Mutations in a minibinder against a bacterial ParB-like nuclease family protein

The target was a bacterial ParB-like nuclease family protein, possibly a single domain of it.

Target sequence: MRVLGASSEDEMVACFLRGELASRRFGPKLRSHLAVGEERLLARPDLADEGANRARRALLAATRGYGENRDLFENFPTGVTWIRALLSNEEASGVRYIDYSYWIELSGGSRRPTDAAKRIRAGLRAFEVPNEPFLEAADARSGFPPLILVGERRDELVCLEGNLRLTAYALAGFPADIECLVGTAPAMRRWAR

Starting binder sequence: MVSKREFEFLSDLFHDYLVSKLEKGNTEVVKDPSFQRWKAKLKVMYIRLYGKDPSPFIKELLS

Here is the predicted structure of the unmutated complex.
């Protein structure tokens, strides 16, 4: 991977929340926790502002259990080292989905996005979930936010956020290098299995 | 077996898909047999995870 620079957990939190703001389910829920004028916490985050960083952490705690060892962030370690990076096509194809039965079934057991893409093209579904949204997203004209990837090491990464986008990239044949935030820690194996 | 965290993910996909179709004016999606099979799978998963009928929100979503 090509390292673009150092990152931070606060950048990861801001990136995560920005991606969720676009969600039809989580966006309204997220906005319901915002006071008037707080929308800029998510749209144009100032990572030098510690008050804003605390507010974003509290928001992700309330919605996803961040920092409270529950929900999505159950067993998520402390002391994670974050970088911004570009993944090559080969490296992105090696990223594994989050350990959900849906992604295991969609990929035929491998949790690999290239295997999922092959099965989607063959008309196969996991849990009767339609694949139309993946095919639509594969025409990506949108500037996708960075993927959020985690692992014990940089060569064994699991997708914390962006599993749908990773699938869209694979369907498009990984047409460009992929921007990501990469978080590593020795204890990450407990979460990123 | 589907965890509670994974069920939340799957119900998000369902909700997002339904709202997207309704926003584009496709009200017939609720009658589509494939959509109904997907909804039925979510309802079964909920009952298995929580040991009873869905909450009012999930019941409305999956009705």
């Amino acid at each position: 991977m090509r390292v673009l620079g150092a990152s931070s957990e606060d950048e990861m939190v801001a990136c995560f929340l920005r991606g969720e703001l676009a969600s039809r389910r989580f966006g309204p829920k997220l906005r319901s926790h915002l006071a008037v004028g707080e929308e800029r916490l998510l749209a144009r985050p100032d990572l030098a502002d510690e008050g804003a960083n605390r507010a974003r952490r509290a928001l992700l705690a309330a919605t996803r259990g961040y920092g409270e060892n529950r929900d999505l962030f159950e067993n998520f370690p402390t002391g994670v080292t974050w970088i911004r990076a570009l993944l090559s096509n080969e490296e992105a194809s090696g990223v594994r989905y989050i350990d959900y039965s849906y992604w295991i079934e969609l990929s035929g057991g491998s949790r690999r996005p290239t295997d999922a893409a092959k099965r989607i093209r063959a008309g196969l579904r996991a849990f009767e979930v339609p694949n139309e949204p993946f095919l639509e997203a594969a025409d990506a004209r949108s500037g996708f936010p960075p993927l959020i990837l985690v692992g014990e090491r940089r060569d064994e990464l699991v997708c914390l956020e962006g599993n749908l986008r990773l699938t869209a990239y694979a369907l498009a044949g990984f047409p460009a290098d992929i921007e990501c935030l990469v978080g590593t820690a020795p204890a990450m194996r407990r979460w990123a299995r | 077996m589907v965890s509670k965290r994974e069920f939340e993910f799957l119900s998000d996909l369902f909700h997002d898909y339904l709202v997207s179709k309704l926003e584009k004016g496709n009200t017939e999606v609720v009658k589509d047999p494939s959509f109904q099979r997907w909804k039925a799978k979510l309802k079964v998963m909920y009952i298995r995870l929580y040991g009873k009928d869905p909450s009012p929100f999930i019941k409305e979503l999956l009705s």

All structures, and all judgments of whether a mutation strengthened, weakened or preserved binding, were computed rather than measured.

Candidate 1. Within the binder's second helix, W38F was predicted to decrease affinity sharply. W38 had rested against target E128, V129 and P130, a stretch of loop. The variant could not be placed reliably on the target, so the smaller ring's contacts were unknown. The starting binder remained the working design.

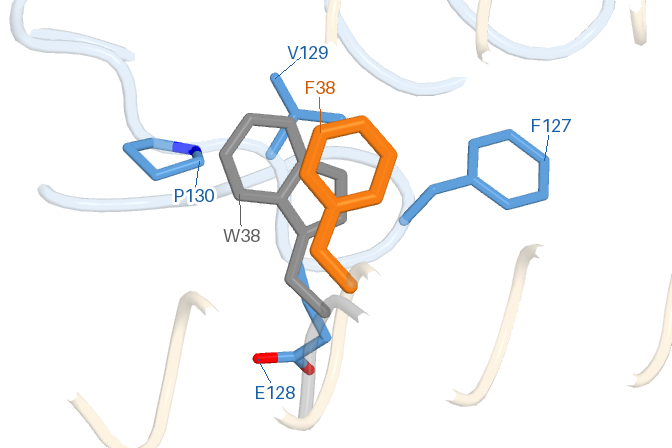
W38F beside target F127, E128, V129 and P130, with the old side chain gray, the new one orange and target residues blue. Each close-up shows one of several predicted models, with close polar atoms joined by dashes; the text follows the consensus of the predictions, so the two can differ.

Candidate 2. Binding was examined for E6I with E8D, both in the first helix, and the prediction was a large loss. E6 had lain against target Y100 and S101 and hydrogen-bonded to S101 and the Y102 backbone, which an isoleucine side chain cannot do. E8 had no stable partner. No dependable binding arrangement emerged, and the pair was dropped with neither effect isolated.

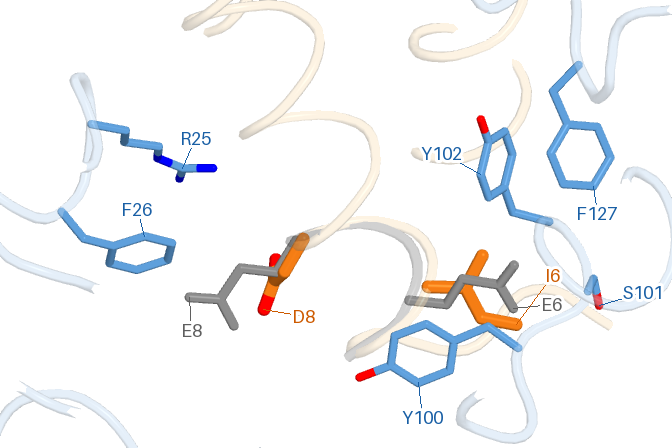
E6I and E8D laid onto the earlier design's pose, near target R25, F26, Y100, S101, Y102 and F127.

Candidate 3. As for D12I in the first helix, the binder was expected to bind worse. Isoleucine still touched target R25 and F26 but gave up aspartate's salt bridge to R25, and binder L13 left target L164. A polar side chain probably suited the arginine's surroundings better. D12 stayed.

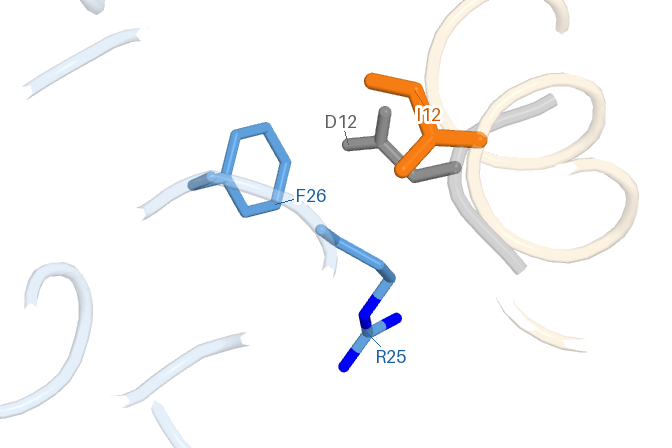
D12I beside target R25 and F26.

Candidate 4. The Y17R variant, altered in the first helix, showed reduced predicted binding. Tyrosine had covered target P130 and P133, whereas arginine formed a salt bridge with target E132, which binder K21 then lost. Ring packing on prolines had apparently been traded for a charge pair the binder already possessed. Y17 stayed.

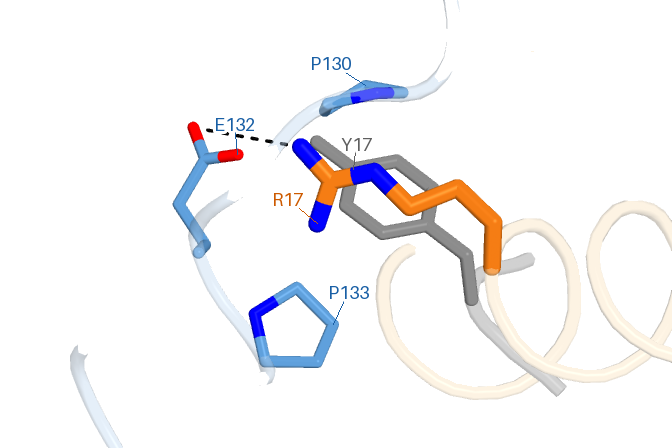
Y17R beside target P130, E132 and P133.

Candidate 5. Within the first helix, E8L decreased the computed affinity. E8 had lacked a lasting contact, and L8 hydrogen-bonded to target R25 only through its backbone. Meanwhile binder D16 lost its salt bridge to target R24, and binder L13 its contact with target L164. The cost may have been indirect, and the mutation was discarded.

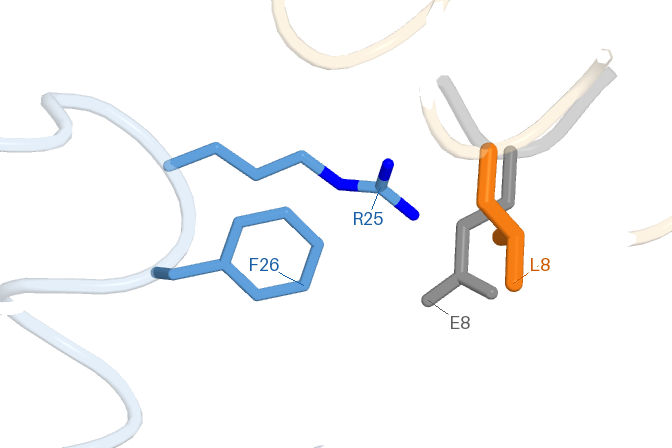
E8L beside target R25 and F26.

Candidate 6. For D12L with K41L, one in each helix, the computed result was a large loss relative to the working design. L12 still met target R25 and F26, without the salt bridge, and L41 met target F127 and E128 as lysine had. Binder L10 and L13 lost target F127 and L164, respectively. Both mutations removed a charge beside an opposite one, so either could have contributed. Neither was kept.

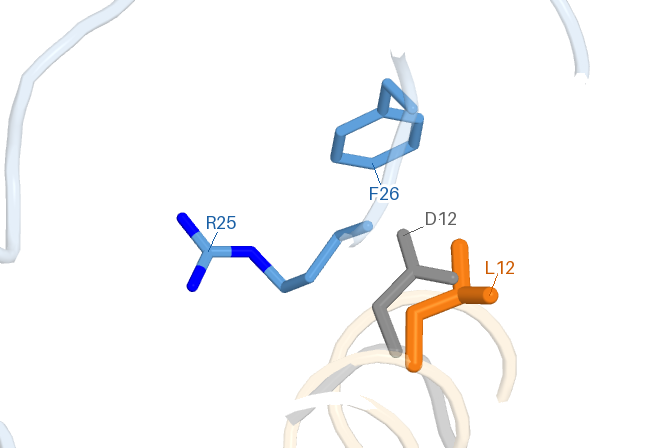
D12L beside target R25 and F26.

Candidate 7. With L10F in the first helix, the binder ended up binding much worse in the prediction. Phenylalanine retained leucine's contacts with target Y102 and F127 and added V129, but binder V2 lost F127. The ring may have been too bulky for the space between the target's aromatics. L10 stayed.

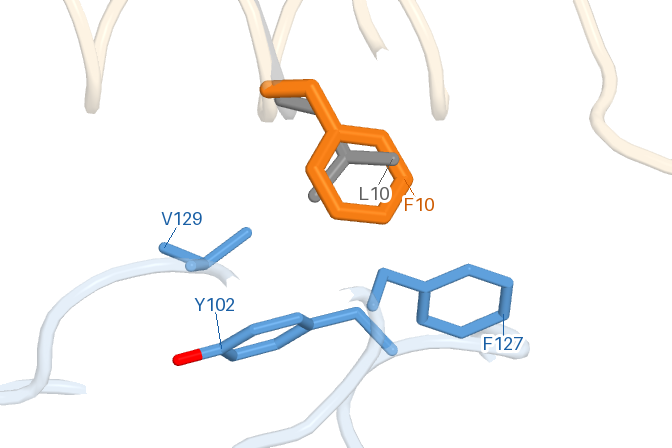
L10F beside target Y102, F127 and V129.

Candidate 8. The K43E variant, altered in the second helix, showed improved predicted binding. Neither lysine nor glutamate engaged the target. Elsewhere, binder E8 gained a salt bridge to target R25, H15 reached target R24, and D12 exchanged packing on R25 for a hydrogen bond to target S23. How the charge reversal would cause these shifts was unclear. This became the working design.

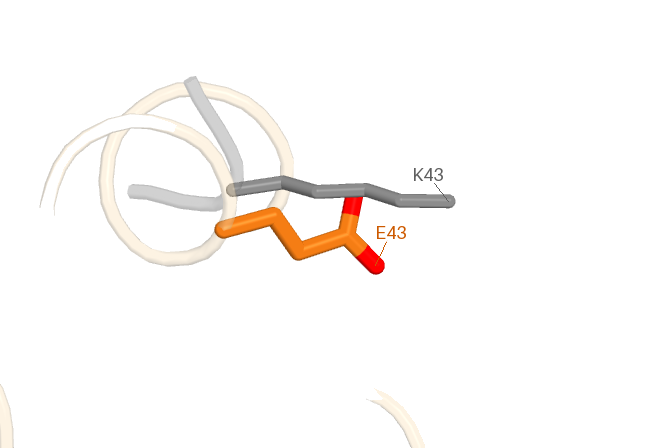
K43E, with no target residue close enough to draw.

Candidate 9. Together, E8D in the first helix and W38F in the second decreased the predicted affinity. The shorter D8 lost glutamate's salt bridge to target R25. F38 touched target V129 but missed P130, which tryptophan had also covered. Shorter reach at either site might have mattered, and both mutations were dropped.

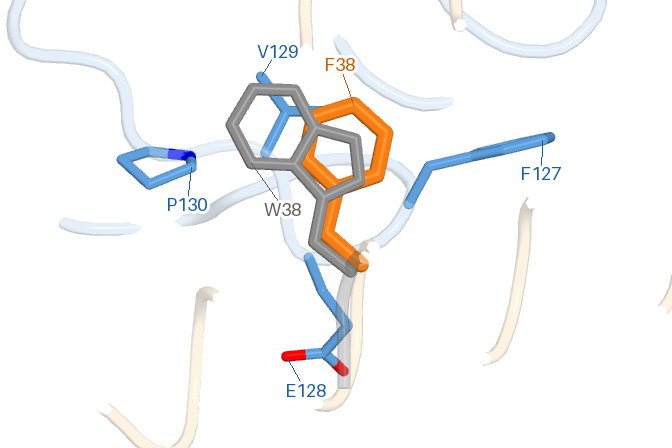
W38F near target F127, E128, V129 and P130.

Candidate 10. Binding was examined for V2I in the N-terminal loop with D16E in the first helix, and a loss was predicted. I2 lost valine's contact with target F127. E16 kept aspartate's packing on target R24 and added a salt bridge and a backbone hydrogen bond to it. Despite these additions the pair was rejected, with the responsible mutation unidentified.

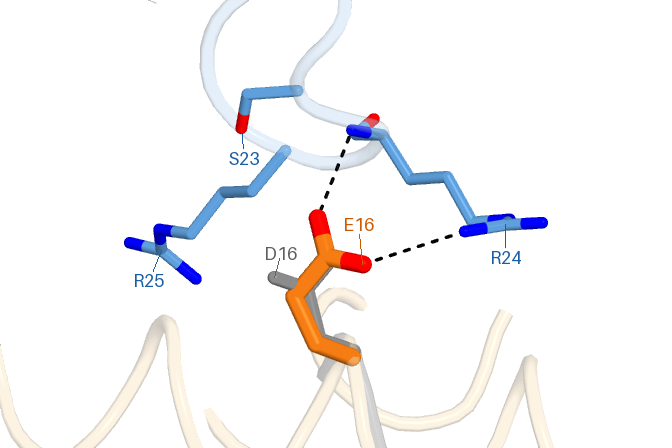
D16E near target S23, R24 and R25.

Candidate 11. As for W38F alone, now alongside E43, the binder was expected to bind worse. Phenylalanine kept tryptophan's contacts with target V129 and P130 and added E128. The salt bridge to target R25 passed from binder E8 to D12, which lost its hydrogen bond to target S23. These contacts did not clearly explain the loss. W38 stayed.

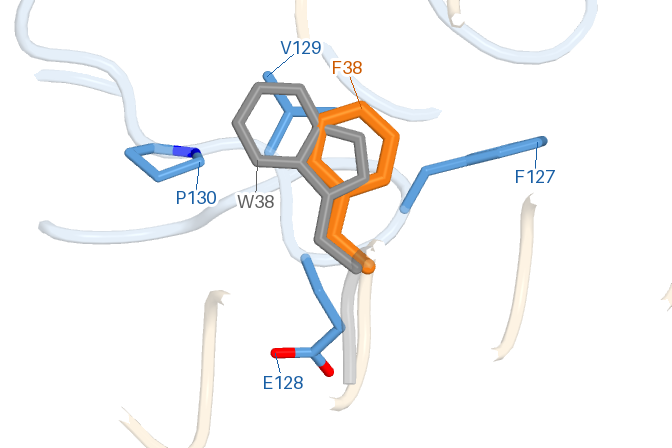
W38F beside target F127, E128, V129 and P130.

Candidate 12. The M45I variant, altered in the second helix, showed improved computed binding. Both residues leaned on target F127. Binder F9 gained target L164 and M1 gained a backbone hydrogen bond to target S101, while binder K41 left target E128. The stiffer, branched side chain perhaps seated the binder better. I45 joined E43 in the working design.

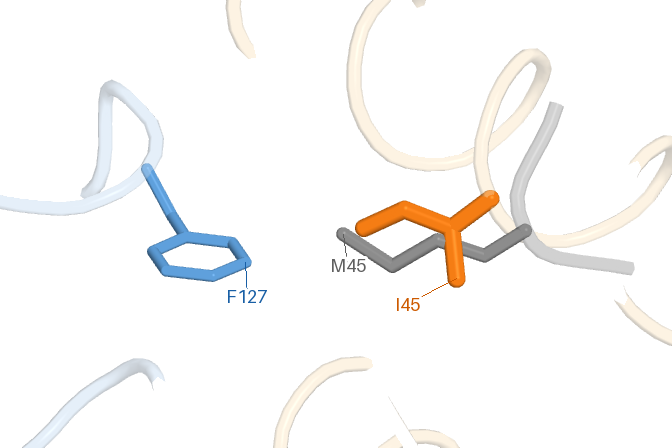
M45I beside target F127.

Candidate 13. Within the second helix, W38F with K39Q left the predicted affinity about unchanged. F38 matched tryptophan's contacts with target E128, V129 and P130, position 39 stayed clear of the target, and binder F9 lost target L164. The cost of phenylalanine thus seemed to depend on the surrounding sequence, with I45 and Q39 both possible influences. The working design stood.

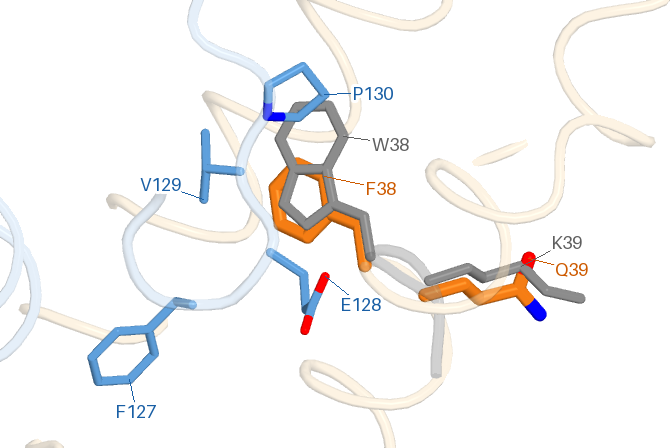
W38F and K39Q, with target F127, E128, V129 and P130.

Candidate 14. For D16Q in the first helix, the predicted result was a large loss. Aspartate had packed against target R24 and formed a salt bridge with it, whereas neutral glutamine only grazed it. Binder E8 also lost its salt bridge to target R25. A short acid appeared to suit this basic loop, and D16 stayed.

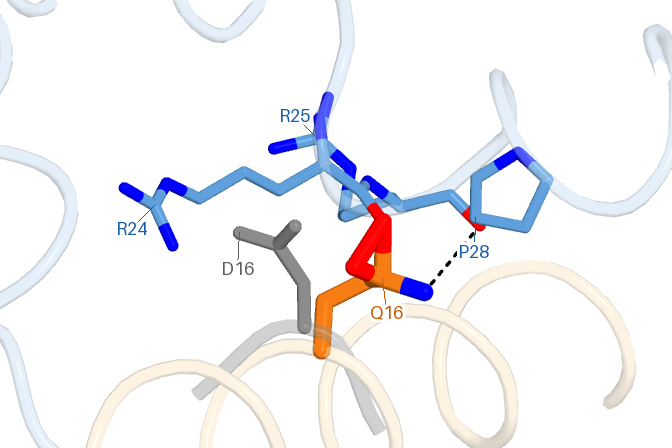
D16Q near target R24, R25 and P28.

Candidate 15. With M1W at the N-terminus and D16E, the binder ended up binding much worse in the model. W1 kept methionine's backbone hydrogen bond to target S101. E16 touched target S23 and R24 and hydrogen-bonded to the R24 backbone, but lacked aspartate's salt bridge. Binder F9 lost target L164. Both pairs containing D16E had fared poorly, although neither isolated it. This one was also dropped.

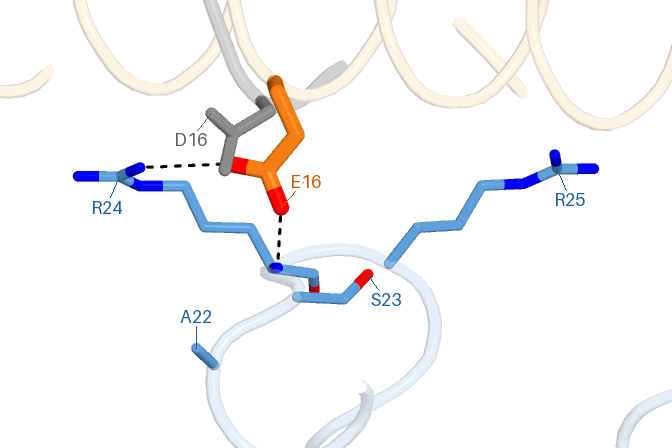
D16E near target A22, S23, R24 and R25.

Candidate 16. The variant with K4P, early in the first helix, and K31E, in the loop between the helices, showed improved predicted binding. Neither position held a steady target contact before or after, so contacts offered no explanation. Proline can suit a helix's first turn, and the binder also became more negative, but neither effect was isolated. Both mutations entered the working design.

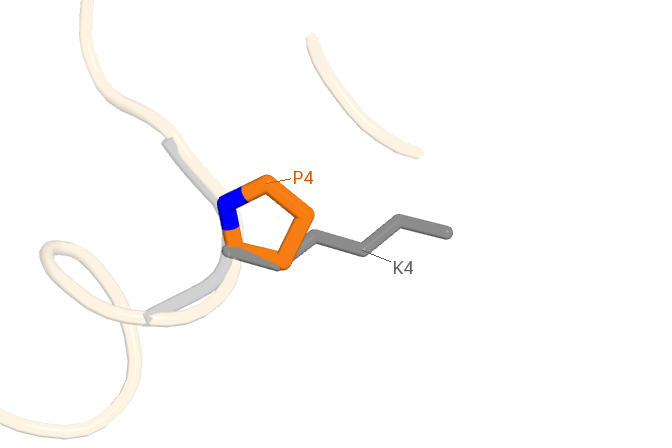
K4P, with no target residue close enough to draw.

Candidate 17. Within the first helix, L13D with E23W greatly decreased the predicted affinity. L13 had nestled against target Y102 and L164, and binder E23 had formed a salt bridge with target R24. The variant yielded no trustworthy complex. Placing a charge on a hydrophobic patch and removing a charge pair were both plausible causes. Neither mutation was kept.

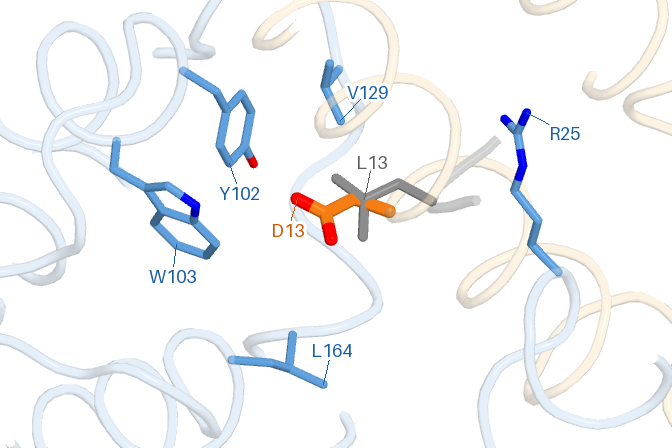
L13D near target R25, Y102, W103, V129 and L164.

Candidate 18. Binding was examined for S20Y in the first helix, and a loss was computed. Serine had only brushed target R24, while tyrosine lay against target E132, P133 and E136 and hydrogen-bonded to E136. The added contacts did not account for the loss, though crowding acidic groups with a ring might have been costly. S20 stayed.

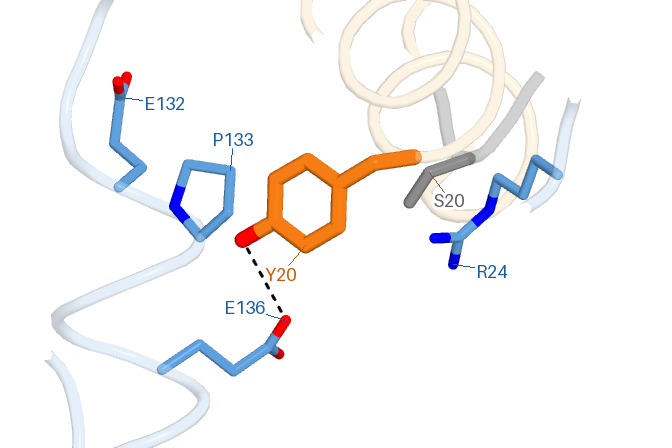
S20Y near target R24, E132, P133 and E136.

The best design overall was candidate 16, carrying K4P, K31E, K43E and M45I. Its interface was modelled with confidence, and it was predicted to bind far better than the starting binder.

Final binder sequence: MVSPREFEFLSDLFHDYLVSKLEKGNTEVVEDPSFQRWKAKLEVIYIRLYGKDPSPFIKELLS

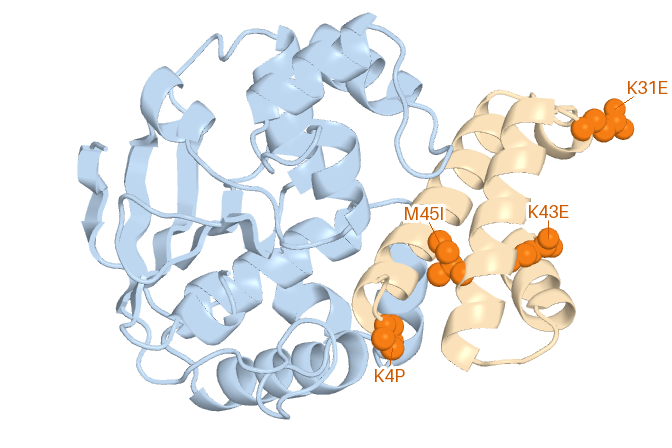
The final complex, with the target pale blue, the binder pale orange and side chains that differ from the start as orange spheres.

The predictions favored a hydrophobic center, with binder F9, L10 and L13 on the patch formed by target Y100, Y102, W103, F127 and L164, and binder V2 and I45 also against F127. They favored aromatics over the target's prolines: Y17 on P130 and P133, and W38 on P130, where phenylalanine was tolerated in only one setting.

Around this center, the preferred binder offered acids to the target's R24 and R25 loop, through D12, D16 and E23, and used E6 to hydrogen-bond to the backbone of target S101 and Y102. Binder K21, K24 and R37 paired with target E132, E136 and E128, respectively. Away from the interface, the predictions favored E43 and the P4 and E31 combination.

They argued against hydrophobic residues at binder positions 8 and 12, glutamine at 16, arginine at 17, and bulky rings at 10 and 20, even where the new side chain touched more of the target.